# Reshaping a nanobody against a hemerythrin-like protein

A lysine stood on the helical face of the target, a bacterial hemerythrin-like domain-containing protein, offering both a long aliphatic stem and a charged tip. Nearby lay a shallow patch of glycine, alanine and leucine, bordered by acidic residues. A nanobody was modelled against this surface.

Target sequence: MKYELTKDLETGNTLIDSEHRELFRMVNNLQEACAKGQGRSQVETAAGFLVNYVKKHFRDEQNLQTSVSYPGYPAHRSFHENYISQISAAADTILVSNADIASLAELNRLIGILIAHIRTEDKKLAAYIVSYKKQK

Starting nanobody: QVQLVESGGGMVQPGGSLRLSCAASGFYFSIHDMSWVRRAPGKGPEWVSDIDFEDDETYYADSVKGRFTISRDNAKNTLYLQMNSLKPEDTALYYCVKRKGGNRDEASSWGQGTQVTVSS

Predicted structure:
Amino acid sequence: MKYELTKDLETGNTLIDSEHRELFRMVNNLQEACAKGQGRSQVETAAGFLVNYVKKHFRDEQNLQTSVSYPGYPAHRSFHENYISQISAAADTILVSNADIASLAELNRLIGILIAHIRTEDKKLAAYIVSYKKQK
Amino acid sequence: QVQLVESGGGMVQPGGSLRLSCAASGFYFSIHDMSWVRRAPGKGPEWVSDIDFEDDETYYADSVKGRFTISRDNAKNTLYLQMNSLKPEDTALYYCVKRKGGNRDEASSWGQGTQVTVSS
């Protein structure tokens, strides 16, 4: 499945918007590699890069949220912390299971959760940032 | 299985130095934050130092700040603690700790520890 970033998700923050585009690209590339049956080592490496990029993105997003006093920050932080724990464990499992079918299915489930989070919760953040800038 | 094997402990005089190592396996080392925790005789665990997954940010307990340096080598799956200007108060069993992703305060796996003894 190919995930696409829609215009309504653009925050107007150059860093965050570029990170959303890169995340979608990384997710699509990982899922394509899995569908084509690429080597175990390549899938493991891609999963690690994705996890570290998610961590970077969540850190940058939380910095933005605190900088504008986003009311949804506590809920976002809680989701981010729990998600990082789950996706890191999934990557560990891919490594030790040699990317078996069950470990890839769990990673794909977590990818779906990430995308849903971006489309629903980060849209709310985007709307807040537009409103915040008008009041400044 | 997660394995964390500490080494480099020993006996040293006050003012001396030691370098601890922790060999890690059974998990994706480079995506996890790592910690050193110590346990002095008759005391509970005391956090010593953290290093994040990108090794850009390091954190230290006030009691060791300026004397200890945490580092990691992701290519070798190894965590280090350089300990300088050692004091008798640093005498403890030192543990390498794998942190849960996203929760810096929660440990998910501990090593067996390496003993550091600073004799006065």

All structures and outcomes here were computed, with each change judged from a predicted complex and nothing measured. Residues are numbered sequentially along each chain, not by an antibody convention.

In the starting model, the binder's CDR1 loop laid Y28 across the shallow patch and I31 against target G48, V51, N52 and S88. In CDR2, F53 rested on the lysine, target K55, while D52 formed a salt bridge with target R59. Binder H32 and K98 both engaged target D92.

Each mutant was compared with the baseline, meaning the best design so far, and its replacements were carried forward only if it ranked better.

## 1. Positions 105 and 106

The first mutant changed D to R at position 105 and E to F at position 106. Neither acidic CDR3 residue had kept steady contact with the target.

It ranked far worse, and no reliable complex was predicted. The contacts did not explain this, although removing neighbouring negative charges and adding a ring may have altered the loop.

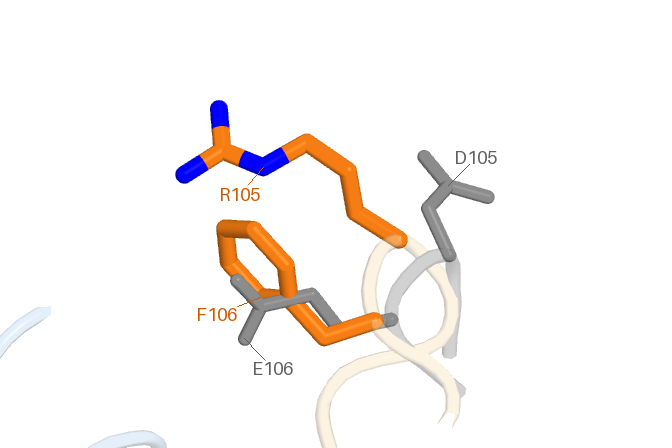
D to R at position 105 and E to F at position 106, overlaid on the baseline pose, with old side chains gray, new ones orange and no target residue (otherwise blue) close enough to draw. In every panel, a dashed line is a polar contact in that particular model; the text counts only contacts that most of the models share.

## 2. Positions 53 and 100

The replacements were F to Y at position 53 and K to E at position 100. F53 had leaned on target N52 and K55, whereas K100 had no regular partner.

The pair ranked far worse and could not be placed on the target with confidence. Either the added hydroxyl or the charge reversal in CDR3 could have been responsible.

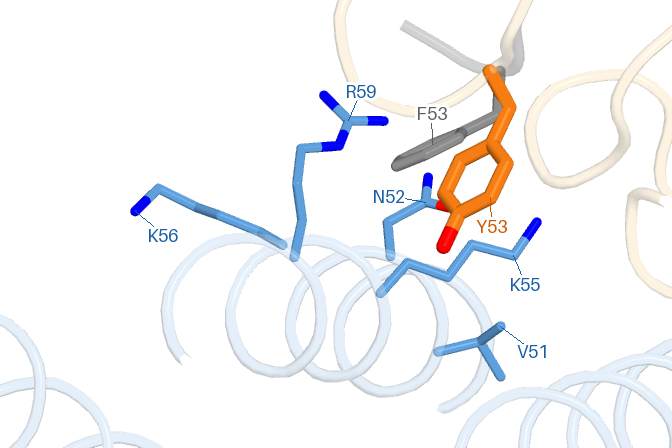
F to Y at position 53, overlaid on the baseline pose near target N52, K55 and R59.

## 3. Positions 27 and 28

In CDR1, F to N at position 27 accompanied Y to K at position 28. F27 had grazed target D92 and L95. Y28 had covered target E44, G48, A91 and L95 and hydrogen-bonded to the backbone of E44.

This mutant ranked far worse, with no dependable binding geometry. A flexible, charged lysine was probably a poor substitute for a flat ring on this patch, though the loss of F27 may also have mattered.

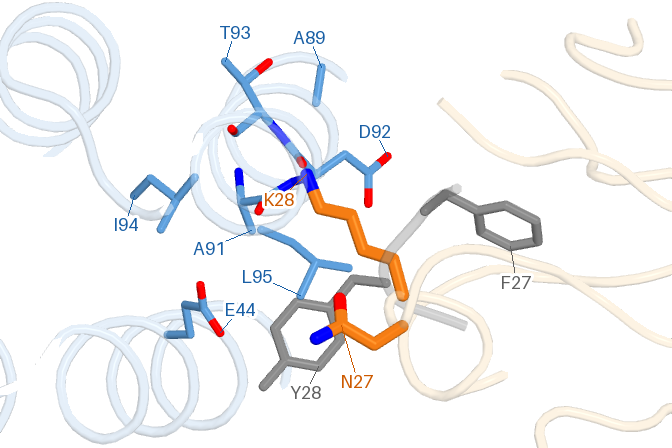
F to N at position 27 and Y to K at position 28, overlaid on the baseline pose near target E44, A91, D92 and L95.

## 4. Positions 27 and 53

Next came F to R at position 27 and F to E at position 53. The first ring had brushed target D92 and L95, and the second had lain against target N52 and K55.

The result ranked far worse, and its placement was uncertain. Each new charge had an opposite charge nearby in the baseline structure, but that apparently could not make up for losing the rings.

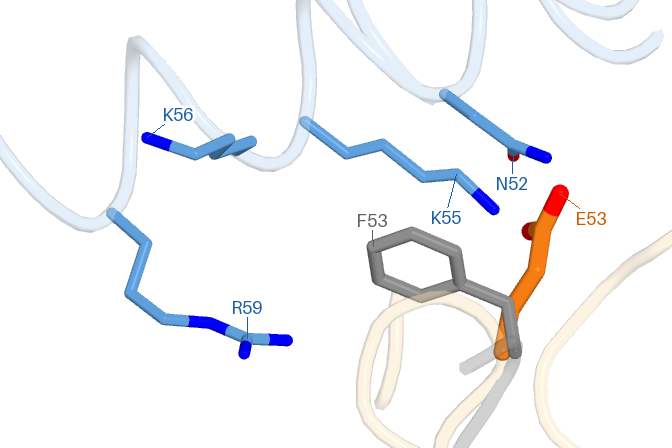
F to E at position 53, overlaid on the baseline pose near target N52, K55, K56 and R59.

## 5. Positions 53 and 101

This mutant combined F to N at position 53 with G to N at position 101. F53 had contacted target N52 and K55, and G101 had made a backbone-to-backbone hydrogen bond with target S85.

It ranked better and became the baseline. N53 hydrogen-bonded to target N52, while N101 bonded to target K55 and S88 and sat against the latter. Binder D52 lost its salt bridge to target R59, and I31 its contact with target N52. Neutral amides seemed to suit this polar region well enough to offset those losses, but neither could be credited alone.

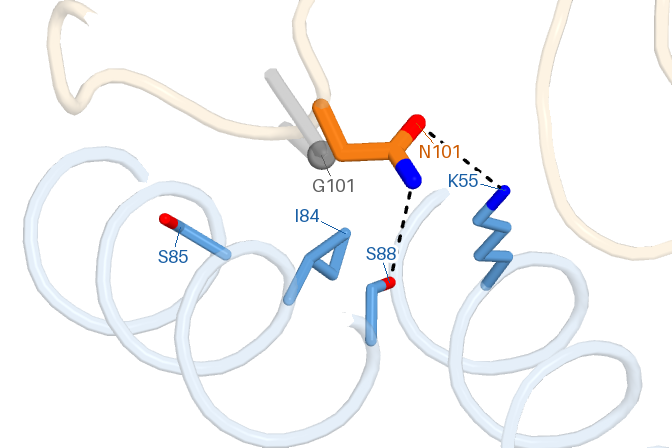
G to N at position 101, with target K55, I84, S85 and S88.

## 6. Positions 28 and 31

Y to D at position 28 was paired with I to K at position 31. Y28 had spanned the patch from target E44 to L95. I31 had touched target G48, V51 and S88, with its backbone bonded to target K55.

The mutant ranked far worse, and no trustworthy arrangement emerged. Burying charges where hydrophobic side chains had fitted was probably costly, because charged groups must give up tightly held water.

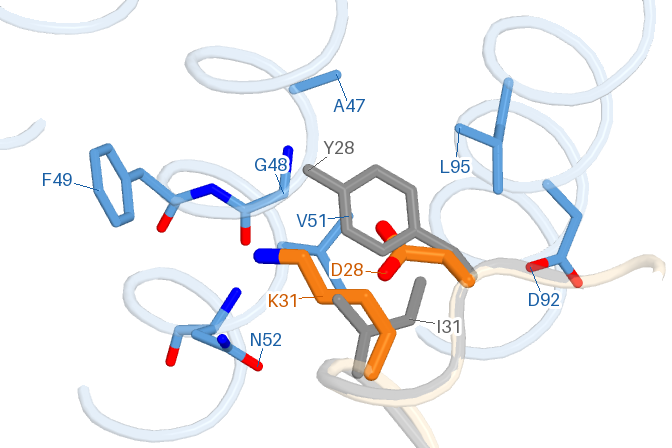
Y to D at position 28 and I to K at position 31, overlaid on the baseline pose near target G48, V51, D92 and L95.

## 7. Positions 103 and 106

The CDR3 replacements were N to L at position 103 and E to Q at position 106. N103 had rested against target E81, and E106 had no lasting contact.

The ranking was about the same, so the baseline stayed. L103 only skimmed target E81, and Q106 found no partner. Unless the effects cancelled, neither the amide at 103 nor the charge at 106 contributed much at this stage.

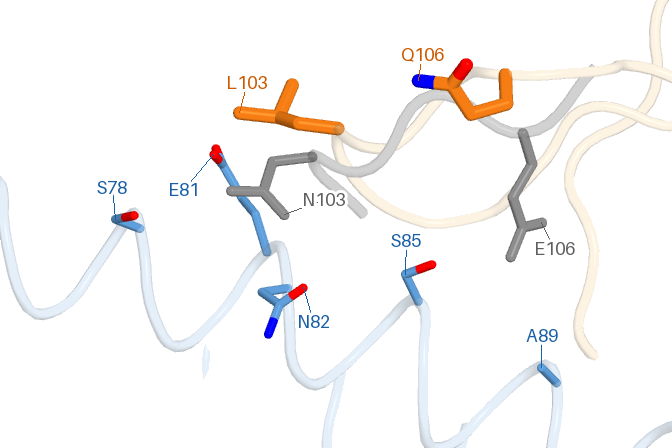
N to L at position 103 and E to Q at position 106, with target E81, N82 and S85.

## 8. Positions 30 and 103

Here S to N at position 30 joined N to R at position 103. S30 had lightly touched target N52, and N103 had lain against target E81.

The combination ranked worse. N30 gained a backbone hydrogen bond to target N52, but R103 left target E81 and merely grazed target N82. Since leucine had also loosened the E81 contact without evident cost, arginine's length or charge, or the change at 30, was the likelier cause.

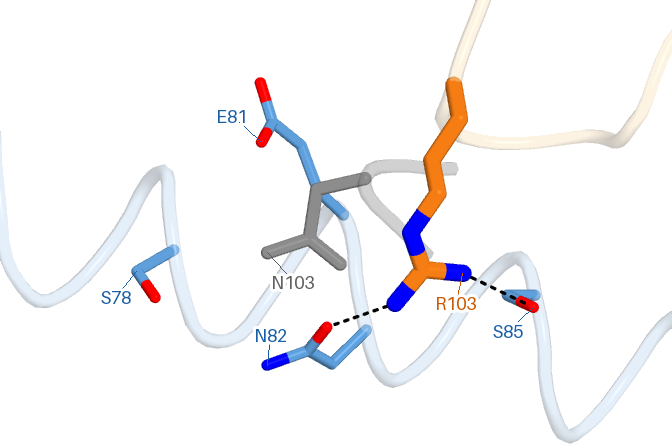
N to R at position 103, with target S78, E81, N82 and S85.

## 9. Positions 28 and 101

This mutant carried Y to F at position 28 and N to P at position 101. The Y28 hydroxyl had bonded to the backbone of target E44, and N101 to target K55 and S88.

It ranked about level with the baseline and was not kept. F28 still covered target E44, G48, A91 and L95, and P101 still met target S88, but their side-chain hydrogen bonds were gone. This suggested that the ring at 28 mattered more than its hydroxyl.

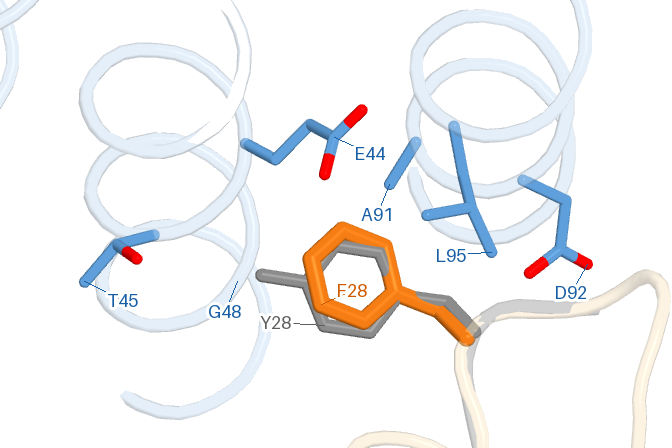
Y to F at position 28, with target E44, G48, A91, D92 and L95.

## 10. Positions 102 and 105

G to P at position 102 came with D to R at position 105. G102 had made only glancing contact with target E81, I84 and S85, and D105 had no steady partner.

The mutant ranked better, and both replacements entered the baseline. P102 settled against target I84, while R105 made no stable contact. Binder D33 gained a salt bridge to target K55, N53 pressed against that lysine, and H32 met target S88 as N101 let go of it.

Proline may have stiffened the loop while giving the isoleucine a nonpolar partner, though its effect was not isolated. R105, also present in mutant 1, was evidently tolerable in this setting.

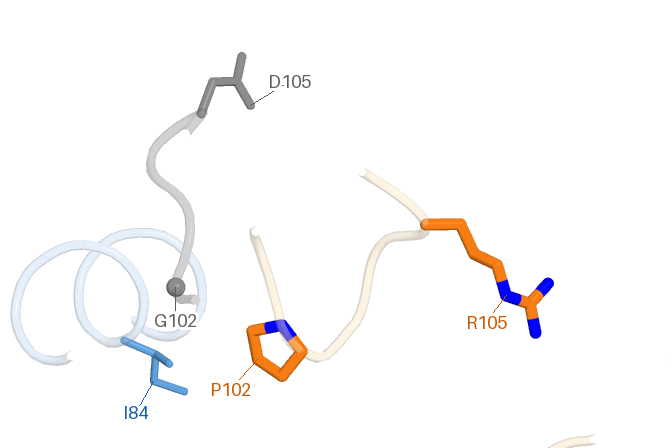
G to P at position 102 and D to R at position 105, with the old binder overlaid on the new pose beside target I84.

## 11. Positions 28 and 31

The replacements were Y to Q at position 28 and I to T at position 31. Y28 had occupied the shallow patch, and I31 had sat against target G48, V51 and S88.

This design ranked far worse and lacked a convincing docked position. Even uncharged polar residues apparently could not stand in for the hydrophobic bulk of this pair.

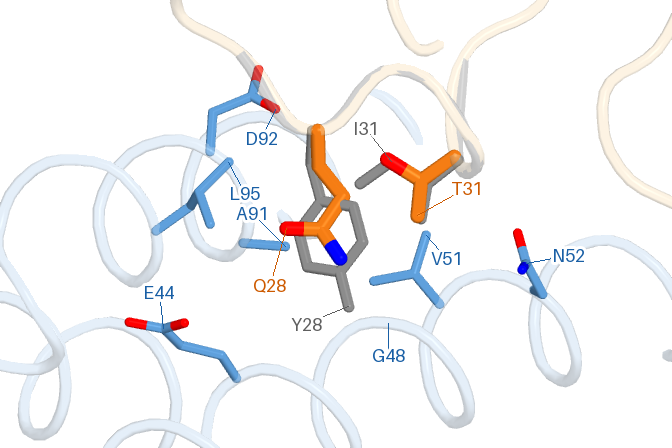
Y to Q at position 28 and I to T at position 31, overlaid on the baseline pose near target E44, G48, V51 and L95.

## 12. Positions 52 and 53

In CDR2, D to N at position 52 accompanied N to Y at position 53. Binder D52 had just reached target R59. N53 had hydrogen-bonded to target N52 and K55 and leaned on the lysine.

The pair ranked worse. Y53 lay against both of those residues and bonded to the backbone of target N52, while binder N52 had no steady contact. Binder D33 lost its bridge to target K55, and H32 left target S88. The large ring may have disturbed the fit around the lysine.

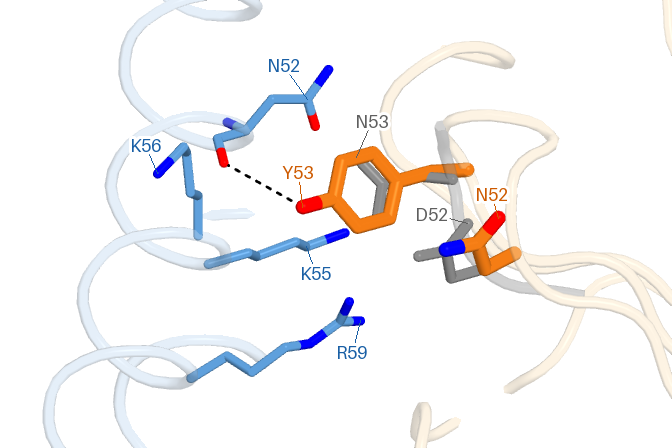
D to N at position 52 and N to Y at position 53, with target N52, K55 and R59.

## 13. Positions 30 and 53

This mutant changed S to I at position 30 and N to D at position 53. S30 had brushed target N52, and N53 had bonded to target N52 and K55.

It ranked far worse. I30 found no partner, and although D53 formed a salt bridge with target K55, binder D33 lost its own and H32 slipped from target S88. The aspartates may have competed for the lysine, so that the new bridge merely displaced an existing one.

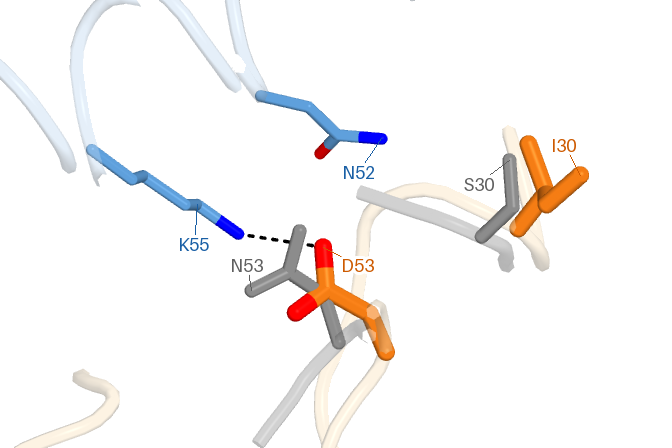
S to I at position 30 and N to D at position 53, with target N52 and K55.

## 14. Positions 103 and 104

N to P at position 103 was combined with R to Y at position 104. Both old residues had held target E81, N103 through packing and a hydrogen bond, and R104 through a salt bridge.

The mutant ranked worse than the baseline. P103 still touched target E81, but Y104 made no lasting contact. Binder D33 lost its bridge to target K55, N53 its packing there, and H32 its contact with target S88. Removing the glutamate's polar partners plausibly loosened the wider interface.

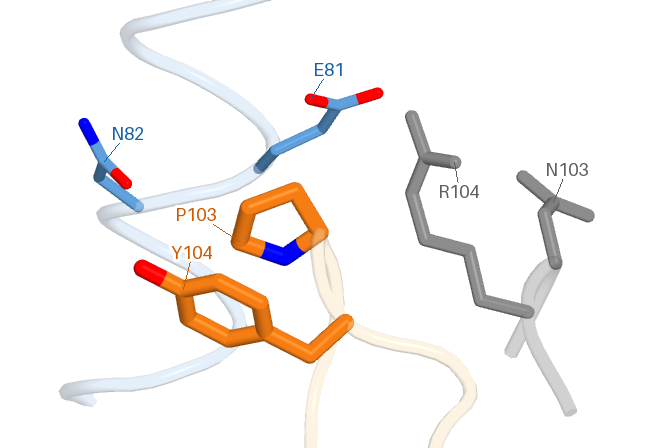
N to P at position 103 and R to Y at position 104, with the old binder overlaid on the new pose beside target E81 and N82.

## 15. Positions 52 and 53

D to N at position 52 was paired with N to S at position 53. Binder D52 had grazed target R59, and N53 had bonded to target N52 and K55.

This mutant ranked better and became the baseline. S53 kept those hydrogen bonds, and binder N52 still grazed target R59. Target N52 gained a bond from the backbone of binder S30 and contact with binder E54, although H32 left target S88.

Mutant 12 differed only at position 53, so serine clearly outranked tyrosine there. Its small size probably let the neighbouring residues approach more closely.

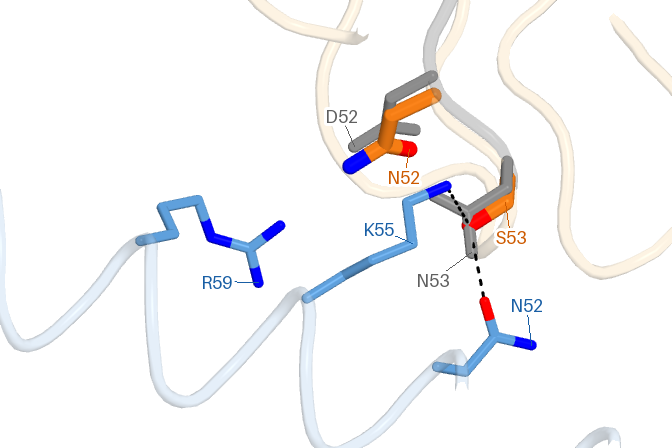
D to N at position 52 and N to S at position 53, with target N52, K55 and R59.

## 16. Positions 27 and 103

The replacements were F to H at position 27 and N to R at position 103. F27 had skimmed target D92 and L95, and N103 had bonded to target E81.

The result ranked far worse. H27 kept the faint contacts. R103 formed a salt bridge with target E81 but also pressed against the positively charged target R77, and binder E54 left target N52. Repulsion may have outweighed the new bridge, and the change at 27 may have added to the cost.

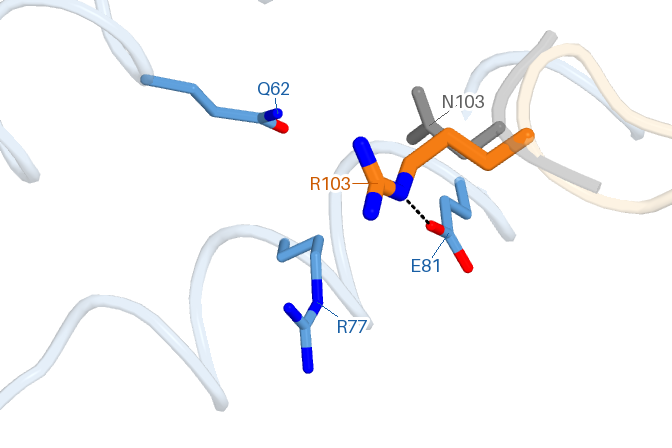
N to R at position 103, with target Q62, R77 and E81.

## 17. Positions 27 and 56

F to G at position 27 came with D to N at position 56. Both old residues had been marginal, F27 at target D92 and L95, and D56 at target R59.

The mutant ranked far worse. G27 stayed in faint contact, and N56 had no steady partner. Binder E54 and D55 gained salt bridges to target R59, but target D92 lost its packing with binder Y28 and H32 and its bridge to K98. Every mutant lacking F27 ranked far worse, hinting that this ring supported CDR1, although it was never replaced alone.

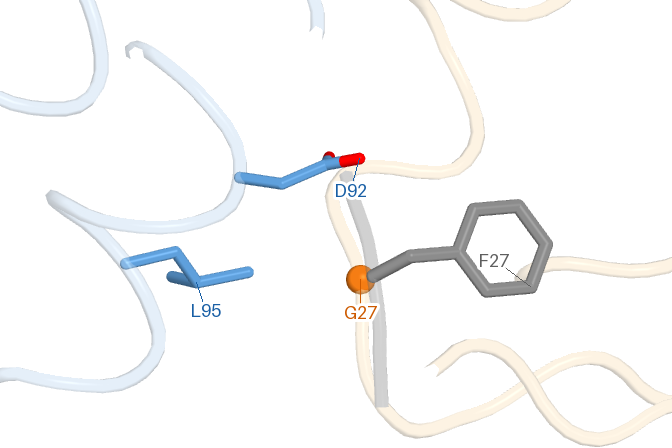
F to G at position 27, with target D92 and L95.

## The resulting design

Mutant 15 was the best overall, ranking far better than the start with a confidently predicted interface. It carried D to N at position 52, F to S at position 53, G to N at position 101, G to P at position 102 and D to R at position 105.

Final nanobody: QVQLVESGGGMVQPGGSLRLSCAASGFYFSIHDMSWVRRAPGKGPEWVSDINSEDDETYYADSVKGRFTISRDNAKNTLYLQMNSLKPEDTALYYCVKRKNPNRREASSWGQGTQVTVSS

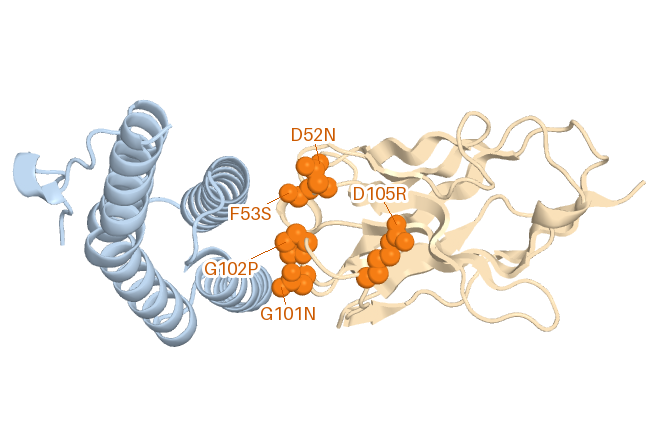
The final complex, with the target pale blue, the binder pale orange and side chains that differ from the start as orange spheres.

## What this target wanted from a binder

The predictions favored a hydrophobic anchor in CDR1: tyrosine or phenylalanine at 28 over target G48, A91 and L95, isoleucine at 31 beside target V51, and phenylalanine retained at 27. Binder H32 and K98 flanked this anchor by holding target D92.

Around target N52 and K55, they favored a small, neutral hydrogen-bonding residue at 53, with binder D33 supplying the negative charge. In CDR3, the preferred design set proline at 102 against target I84 and surrounded target E81 with N101, N103 and R104.

Because replacements came in pairs, the warnings remained inferences. The predictions disfavored polar or charged residues at 28 and 31, loss of F27, an acid or tyrosine at 53, arginine at 103, and removal of N103 and R104 together.